Mutations at the interface of a nanobody and a PemK/MazF family toxin

The target is a type II toxin-antitoxin system PemK/MazF family toxin from Campylobacter helveticus.

Target sequence: MSLNYNAIKQGDIWSIDFEPQVGEEITKVRPAVVIDIDDVGFRGVRMIVPITSWQKEFARYEWLLKLDDYKALGLNNLSCVNCHQVKSFSIQRFRKKIGELDFETLMQIHEKIVCMFHYDYSLIYEKL

Starting nanobody, numbered sequentially rather than by an antibody scheme: QVQLQESGGGLVQPGGSLRLSCAASGRNFRIIPGSWFRQAPGKEREFVAVALKFTEKTFYADSVQGRFTVSRDDAKNTVYLQMNSLKPEDTAVYYCAILVIIDGKTLKDYWGQGTQVTVSS

A model of the two together, with the target as the first chain:
């Protein structure tokens, strides 16, 4: 069954097939957050960050975002977003929509990703 | 609608200090980044400093690194700029700029009217 690219929205959580993989990449069907805007120009590919189970040792890693409200998000256990593991995947890997993040949580993911670059923050404002 | 009130500017001698404040008011909003810009007469507006909400990181223009400290008090919806070791080249109108989430879903930026800082003997 072909997945329509219009069914996938920024902030959605989908179960995604990560196989085949290389090295430390996630190797199974796992949940992930869609982080790119809905119309980048190449509609068959989306940018995602994976969701994994939370462990308390992870609190020291600033690129991980804990999801305390995991049940409302459709997740089975206390989880976190790995903002360092950005991937560009074909929509053909997408299996099932699990839930969606609120806008503020999505903004937090974006800020963590941008903090991994030397972004010029003066560019976020409209000119006077 | 969010409104900004800047304060703390003035005249100071070289080597002195000033603390600028930018208080935001309105309904059901949160400040995401809070920033300071400045503009000297005849020059383009330039970035000074930013305080991020979620990572709590701060960033500074090279010209003020080590002398200025940006901070925020989210309970008061206020962004601050502590300016130490002031130099004549710091003379400018200082503007607060914030990007806010309104009602948990709308992003909008707001700019203050500016406060004059003058550093001279």
């Amino acid at each position: 069954m072909s997945l329509n690219y219009n069914a996938i929205k920024q902030g959605d959580i989908w179960s995604i097939d990560f196989e085949p993989q290389v090295g430390e990449e996630i190797t199974k069907v796992r949940p992930a957050v869609v982080i790119d805007i809905d119309d980048v120009g190449f509609r068959g590919v989306r940018m995602i960050v994976p969701i994994t189970s939370w462990q308390k040792e992870f609190a020291r890693y600033e690129w991980l975002l804990k999801l305390d409200d995991y049940k409302a998000l459709g997740l089975n256990n206390l989880s976190c977003v790995n903002c360092h593991q950005v991937k560009s995947f074909s929509i053909q890997r997408f299996r099932k929509k699990i839930g969606e993040l609120d806008f503020e949580t999505l903004m937090q993911i974006h800020e963590k990703i941008v903090c991994m670059f030397h972004y010029d923050y003066s560019l976020i404002y409209e000119k006077l | 609608q969010v409104q900004l009130q800047e304060s703390g500017g003035g005249l100071v001698q070289p080597g002195g200090s000033l603390r600028l404040s930018c208080a935001a008011s309105g309904r059901n909003f949160r400040i995401i980044p809070g920033s300071w810009f400045r503009q000297a007469p005849g020059k383009e507006r330039e970035f000074v400093a930013v305080a991020l909400k979620f990572t709590e990181k701060t960033f500074y223009a090279d010209s003020v690194q080590g002398r200025f400290t940006v901070s925020r008090d989210d309970a008061k919806n206020t962004v601050y700029l502590q300016m130490n070791s002031l130099k004549p080249e710091d003379t400018a109108v200082y503007y607060c700029a914030i990007l806010v989430i309104i009602d948990g879903k709308t992003l909008k930026d707001y700019w203050g009217q500016g406060t004059q800082v003058t550093v001279s003997s």

All structures here are predictions, and each outcome is computed from them rather than measured.

The first trial, Lys57Tyr/Lys105Ile, comes out far behind the starting design in the prediction. In that template (the best design so far), Lys57 of CDR2 forms a salt bridge with target Glu62 and rests against target Cys115, while Lys105 of CDR3 only grazes target Phe103. The variant cannot be placed reliably. Losing the charge pair is a plausible cause, but the mutations are not tested separately.

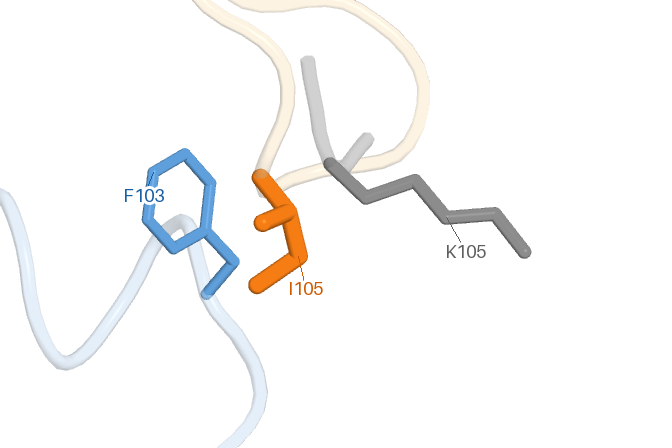
Lys105Ile near target Phe103, overlaid on the template's pose, with the old side chain gray, the new one orange and target residues blue. These views use one predicted model apiece and draw its polar contacts as dashes; the description keeps to bonds found in a majority of the models.

Ala97Ile also falls far behind. The template's Ala97, in CDR3, lies against target Tyr125 and hydrogen-bonds to it through the backbone. With isoleucine no convincing complex emerges, which suggests there is little room for a branched side chain beside this ring.

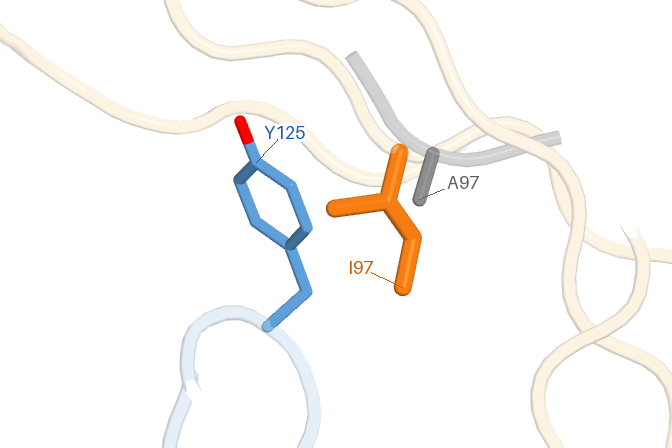
Ala97Ile beside target Tyr125.

The prediction puts Lys57Asn/Gly104Met far behind the template. Asparagine cannot reproduce the salt bridge to target Glu62, and methionine replaces a flexible CDR3 glycine that skims target Phe103. Either mutation could explain why the binder's position becomes uncertain.

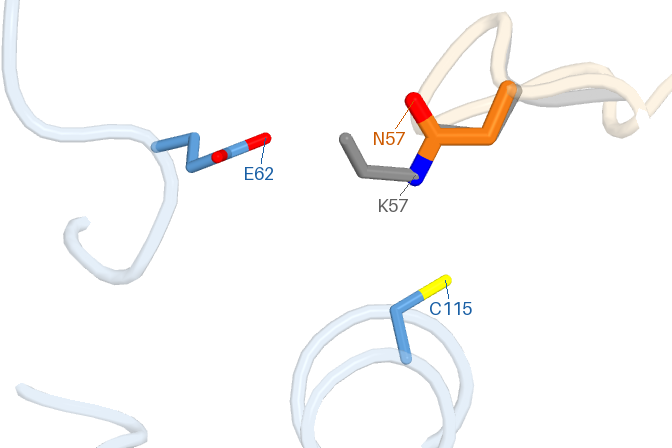
Lys57Asn overlaid on the template's pose, with target Glu62 and Cys115.

Phe54Gly, tried alone, comes out far behind. Phe54 of CDR2 lies along a target helix, touching Glu104, Met107, Gln108 and Glu111, with a backbone hydrogen bond to the last. The variant has no dependable pose, probably because glycine removes that broad surface and loosens the loop.

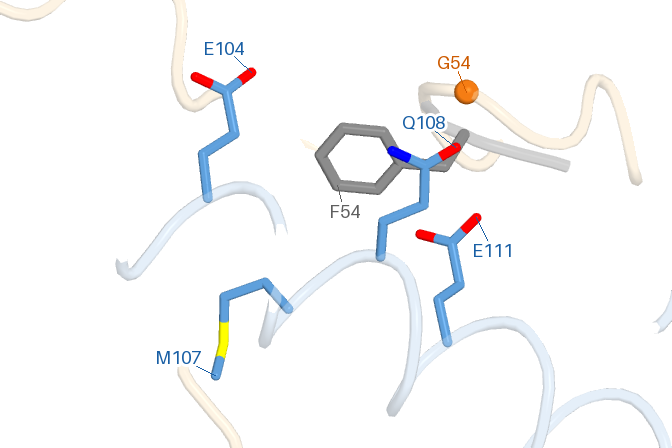
Phe54Gly overlaid on the template's pose, with target Glu104, Met107, Gln108 and Glu111.

Pro33Leu/Val50Ile comes out ahead in the prediction and becomes the template. Leu33 in CDR1 keeps proline's contact with target Ile124, and Ile50 in CDR2 keeps valine's with target Tyr121. The larger aliphatic groups may fit these hydrophobic partners more fully. Elsewhere, binder Leu99 gains a backbone hydrogen bond to target Tyr125, and binder Asp109 no longer sits near the like charge of target Glu126. Some packing is lost, between binder Ser35 and target Tyr125 and between binder Phe37 and target Ser122. Neither mutation can be credited alone.

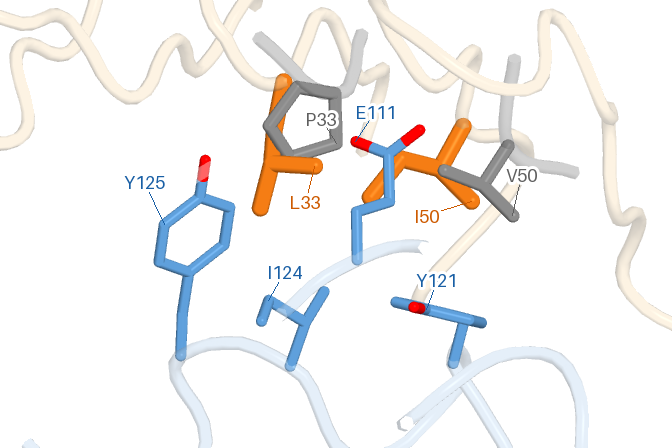
Pro33Leu/Val50Ile with target Glu111, Tyr121, Ile124 and Tyr125.

Against this template, Phe54Arg/Asp109Ala lands far behind. A flexible cation replaces the ring on the target helix, and alanine shortens a CDR3 side chain that touches target Tyr125. Both contacts may suffer, though no trustworthy pose shows how.

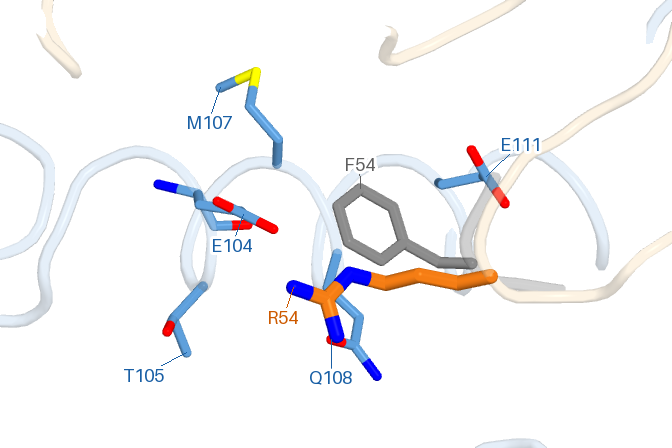
Phe54Arg overlaid on the template's pose, near target Glu104, Met107, Gln108 and Glu111.

Leu99Ile comes out behind. Isoleucine at this CDR3 position packs against target Tyr125 but lacks leucine's backbone hydrogen bond to it, and binder Asp109 loses touch with the same tyrosine. Branching close to the main chain may disturb the bond's geometry.

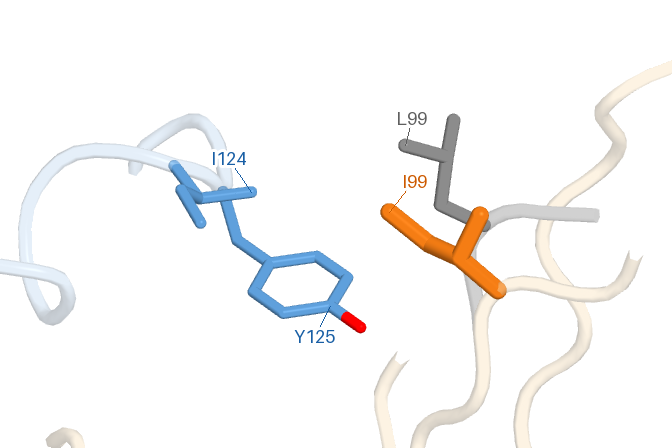
Leu99Ile with target Ile124 and Tyr125.

With Lys57Asp, the design drops far behind in the prediction. In the current template Lys57 contacts target Cys115, without the salt bridge to target Glu62 seen at the start. The variant has no reliable placement, perhaps because aspartate shortens the side chain and brings negative charge toward an acidic neighbourhood.

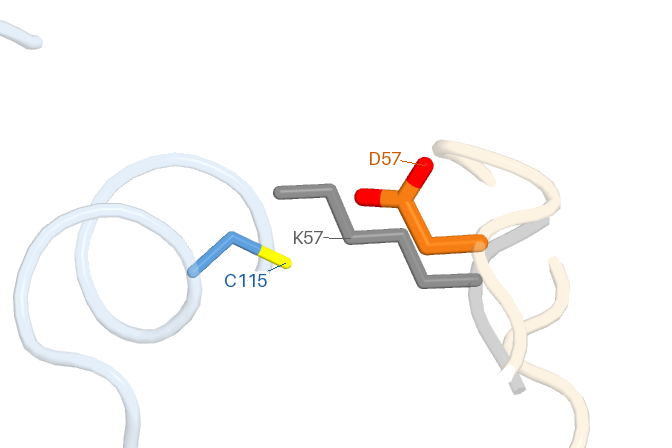
Lys57Asp beside target Cys115.

Arg30Lys/Ile32Val moves ahead, and both CDR1 mutations are carried forward. Lys30 retains arginine's salt bridge with target Glu104 and now packs against that residue too. Val32, like isoleucine before it, only brushes target Glu111. A closer fit around the charge pair could be responsible, although the trial does not isolate it.

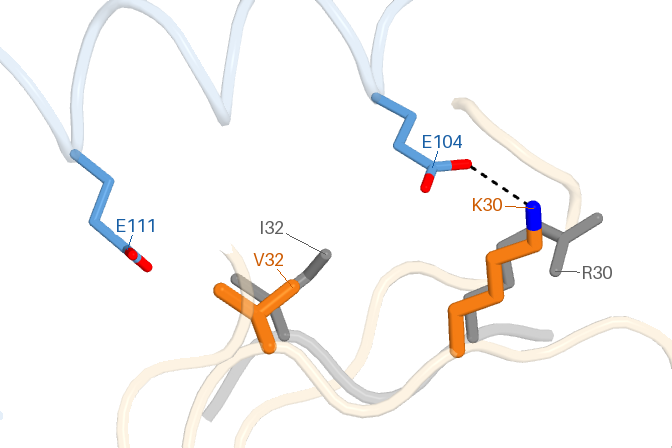
Arg30Lys/Ile32Val with target Glu104 and Glu111.

Thr55Tyr/Asp109Ser finishes far behind the new template. Thr55 of CDR2 hydrogen-bonds to target Glu111 through both side chain and backbone, and nestles against that residue and target Lys112 and Cys115. Tyrosine may be too large for this niche, while serine may weaken Asp109's contact with target Tyr125. The modelled complex is too uncertain to tell.

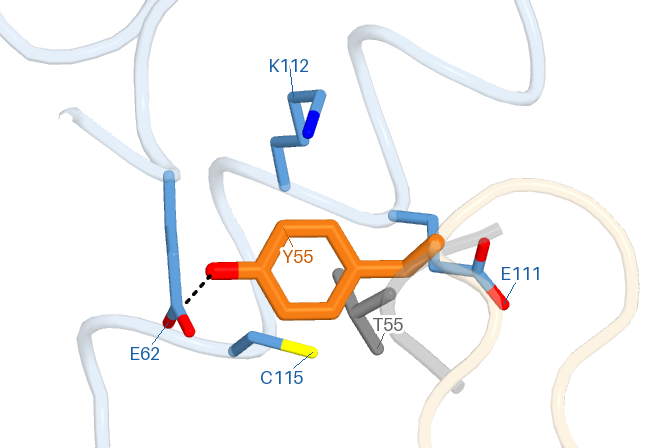
Thr55Tyr among target Glu62, Glu111, Lys112 and Cys115.

The prediction places Leu99Phe behind. The new ring makes only glancing contact with target Ile124 and Tyr125, and the backbone hydrogen bond to that tyrosine disappears. As with isoleucine, hydrophobicity seems to be no substitute for leucine's shape.

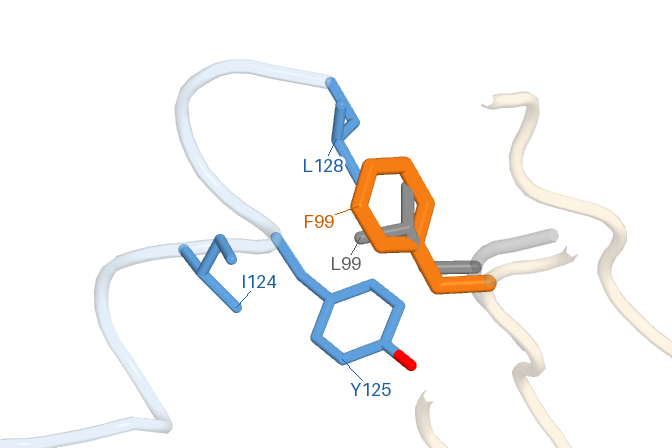
Leu99Phe with target Ile124, Tyr125 and Leu128.

Leu107Val/Asp109Met comes out far behind. In the template's CDR3, Leu107 reaches target Phe103 and Met107, and Asp109 meets target Tyr125. The shorter valine may fail to reach its hydrophobic patch, but without a credible pose methionine is equally open to suspicion.

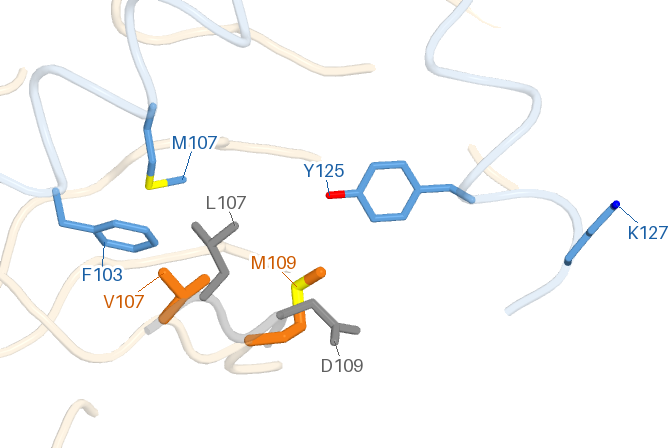
Leu107Val/Asp109Met with target Phe103, Met107, Tyr125 and Lys127.

Phe54Tyr/Lys105Met ends up behind the template. Tyr54 preserves phenylalanine's contacts and adds a hydrogen bond to target Glu104, while Met105 stays, like lysine, at the fringe of target Phe103. Binder Ile101, however, loses contact with target Met107. An added hydrogen bond evidently does not guarantee a predicted gain.

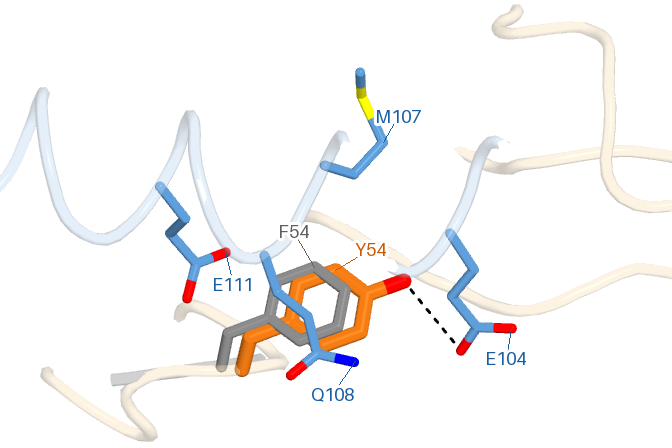
Phe54Tyr with target Glu104, Met107, Gln108 and Glu111.

Leu99Pro falls far behind in the prediction. Proline has no amide hydrogen and constrains the main chain just where the template's backbone bonds to target Tyr125. Either property might explain why the variant finds no settled position.

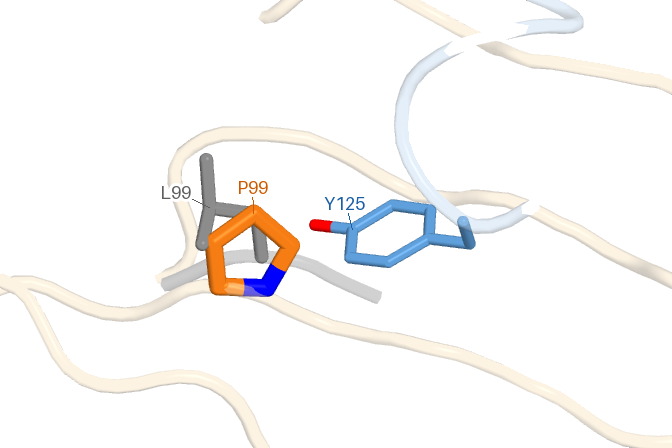
Leu99Pro beside target Tyr125.

Phe54Thr/Phe59Ser likewise comes out far behind. Small polar groups replace two CDR2 rings, one lying on the helix around target Met107 and the other against target Tyr121. No clear pose results, plausibly because so much nonpolar surface is removed.

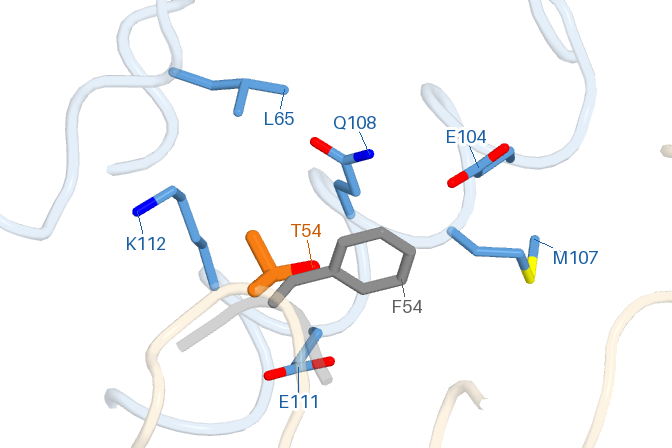
Phe54Thr near target Glu104, Met107, Gln108 and Glu111.

Thr106Ala comes out ahead and joins the template. At this CDR3 position, threonine and alanine alike make only marginal contact with target Phe103. The contacts do not explain the gain.

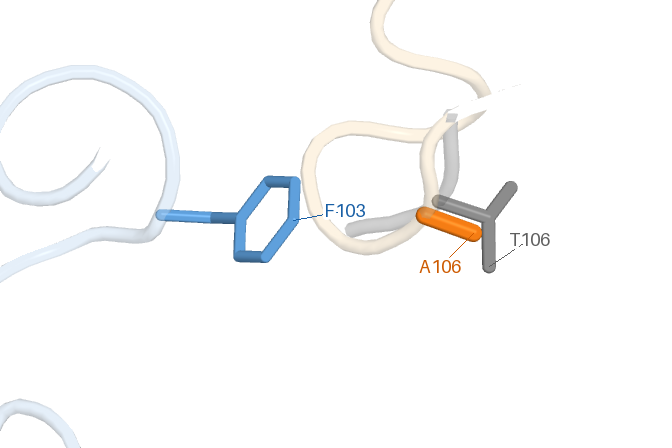
Thr106Ala near target Phe103.

Lys30Leu/Leu33Asp leaves the design far behind in the prediction. Leu30 still touches target Glu104 but cannot form the salt bridge. Asp33 gives up the contact with target Ile124 and sets a negative charge near target Glu111. Target Tyr125 also loses its hydrogen bonds with binder Ser35 and Ala97 and its packing against the latter, so the disturbance appears to spread beyond the mutated sites.

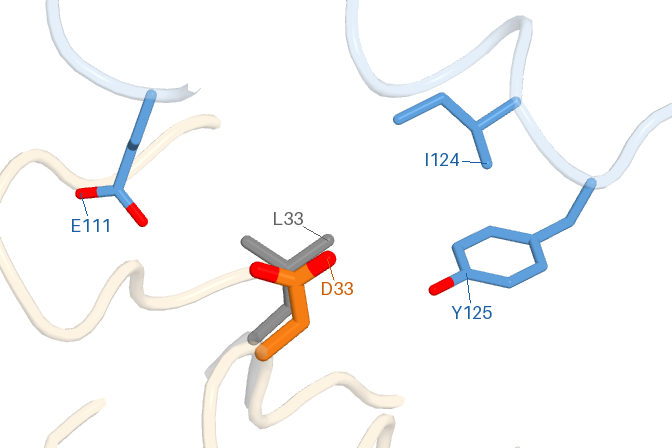
Leu33Asp with target Glu111, Ile124 and Tyr125.

Phe54Leu/Ala106Pro comes out far behind the template. Leucine lacks the flat face that Phe54 presents to the target helix, and proline may bend CDR3 near target Phe103. With the binder's placement in doubt, the cause remains unassigned.

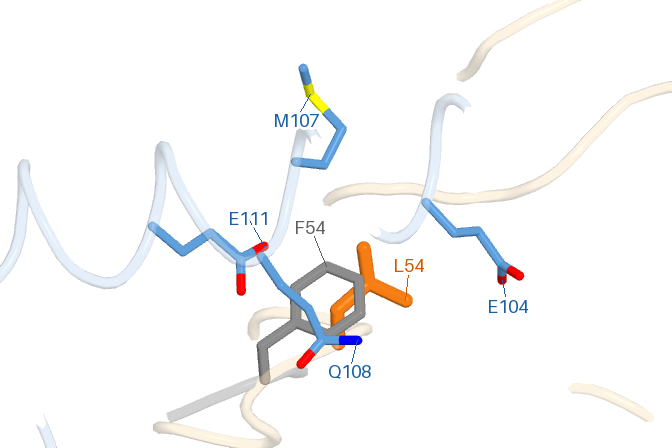
Phe54Leu with target Glu104, Met107, Gln108 and Glu111.

The best design overall carries Arg30Lys/Ile32Val/Pro33Leu/Val50Ile/Thr106Ala. It comes out far ahead of the starting nanobody in the prediction, and its interface is modelled with moderate confidence.

Final sequence: QVQLQESGGGLVQPGGSLRLSCAASGRNFKIVLGSWFRQAPGKEREFVAIALKFTEKTFYADSVQGRFTVSRDDAKNTVYLQMNSLKPEDTAVYYCAILVIIDGKALKDYWGQGTQVTVSS

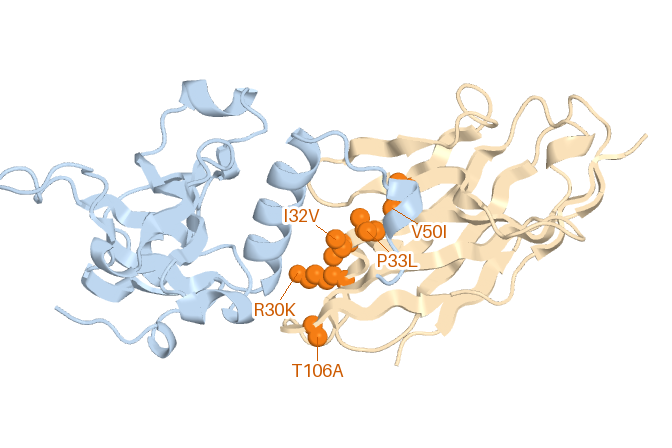
The whole final complex, with the target pale blue, the binder pale orange and side chains that differ from the start as orange spheres.

The predictions favor a binder that covers two parts of this target. Along the helix running from target Phe103 to Cys115, they favor a binder with phenylalanine at 54, a compact hydrogen-bonding threonine at 55 and leucine at 107, together with lysines at 30 and 57 to pair with target Glu104 and Glu62. Alanine is preferred to threonine at binder position 106. Around target Tyr121, Ile124 and Tyr125, they favor the binder's aliphatic Leu33 and Ile50, aromatic Phe59, small Ala97 and Leu99, with the hydrogen bonds to Tyr125 intact. The evidence is most direct at positions 54, 57, 97, 99 and 106, which are mutated singly; the other preferences rest on paired mutations and modelled contacts.

The predictions argue against stripping the ring from binder position 54, placing acids at 33 or 57, crowding 55 or 97, or reshaping 99. Binder Asp109 is also best retained, since every variant that replaces it falls far behind, although always alongside another mutation.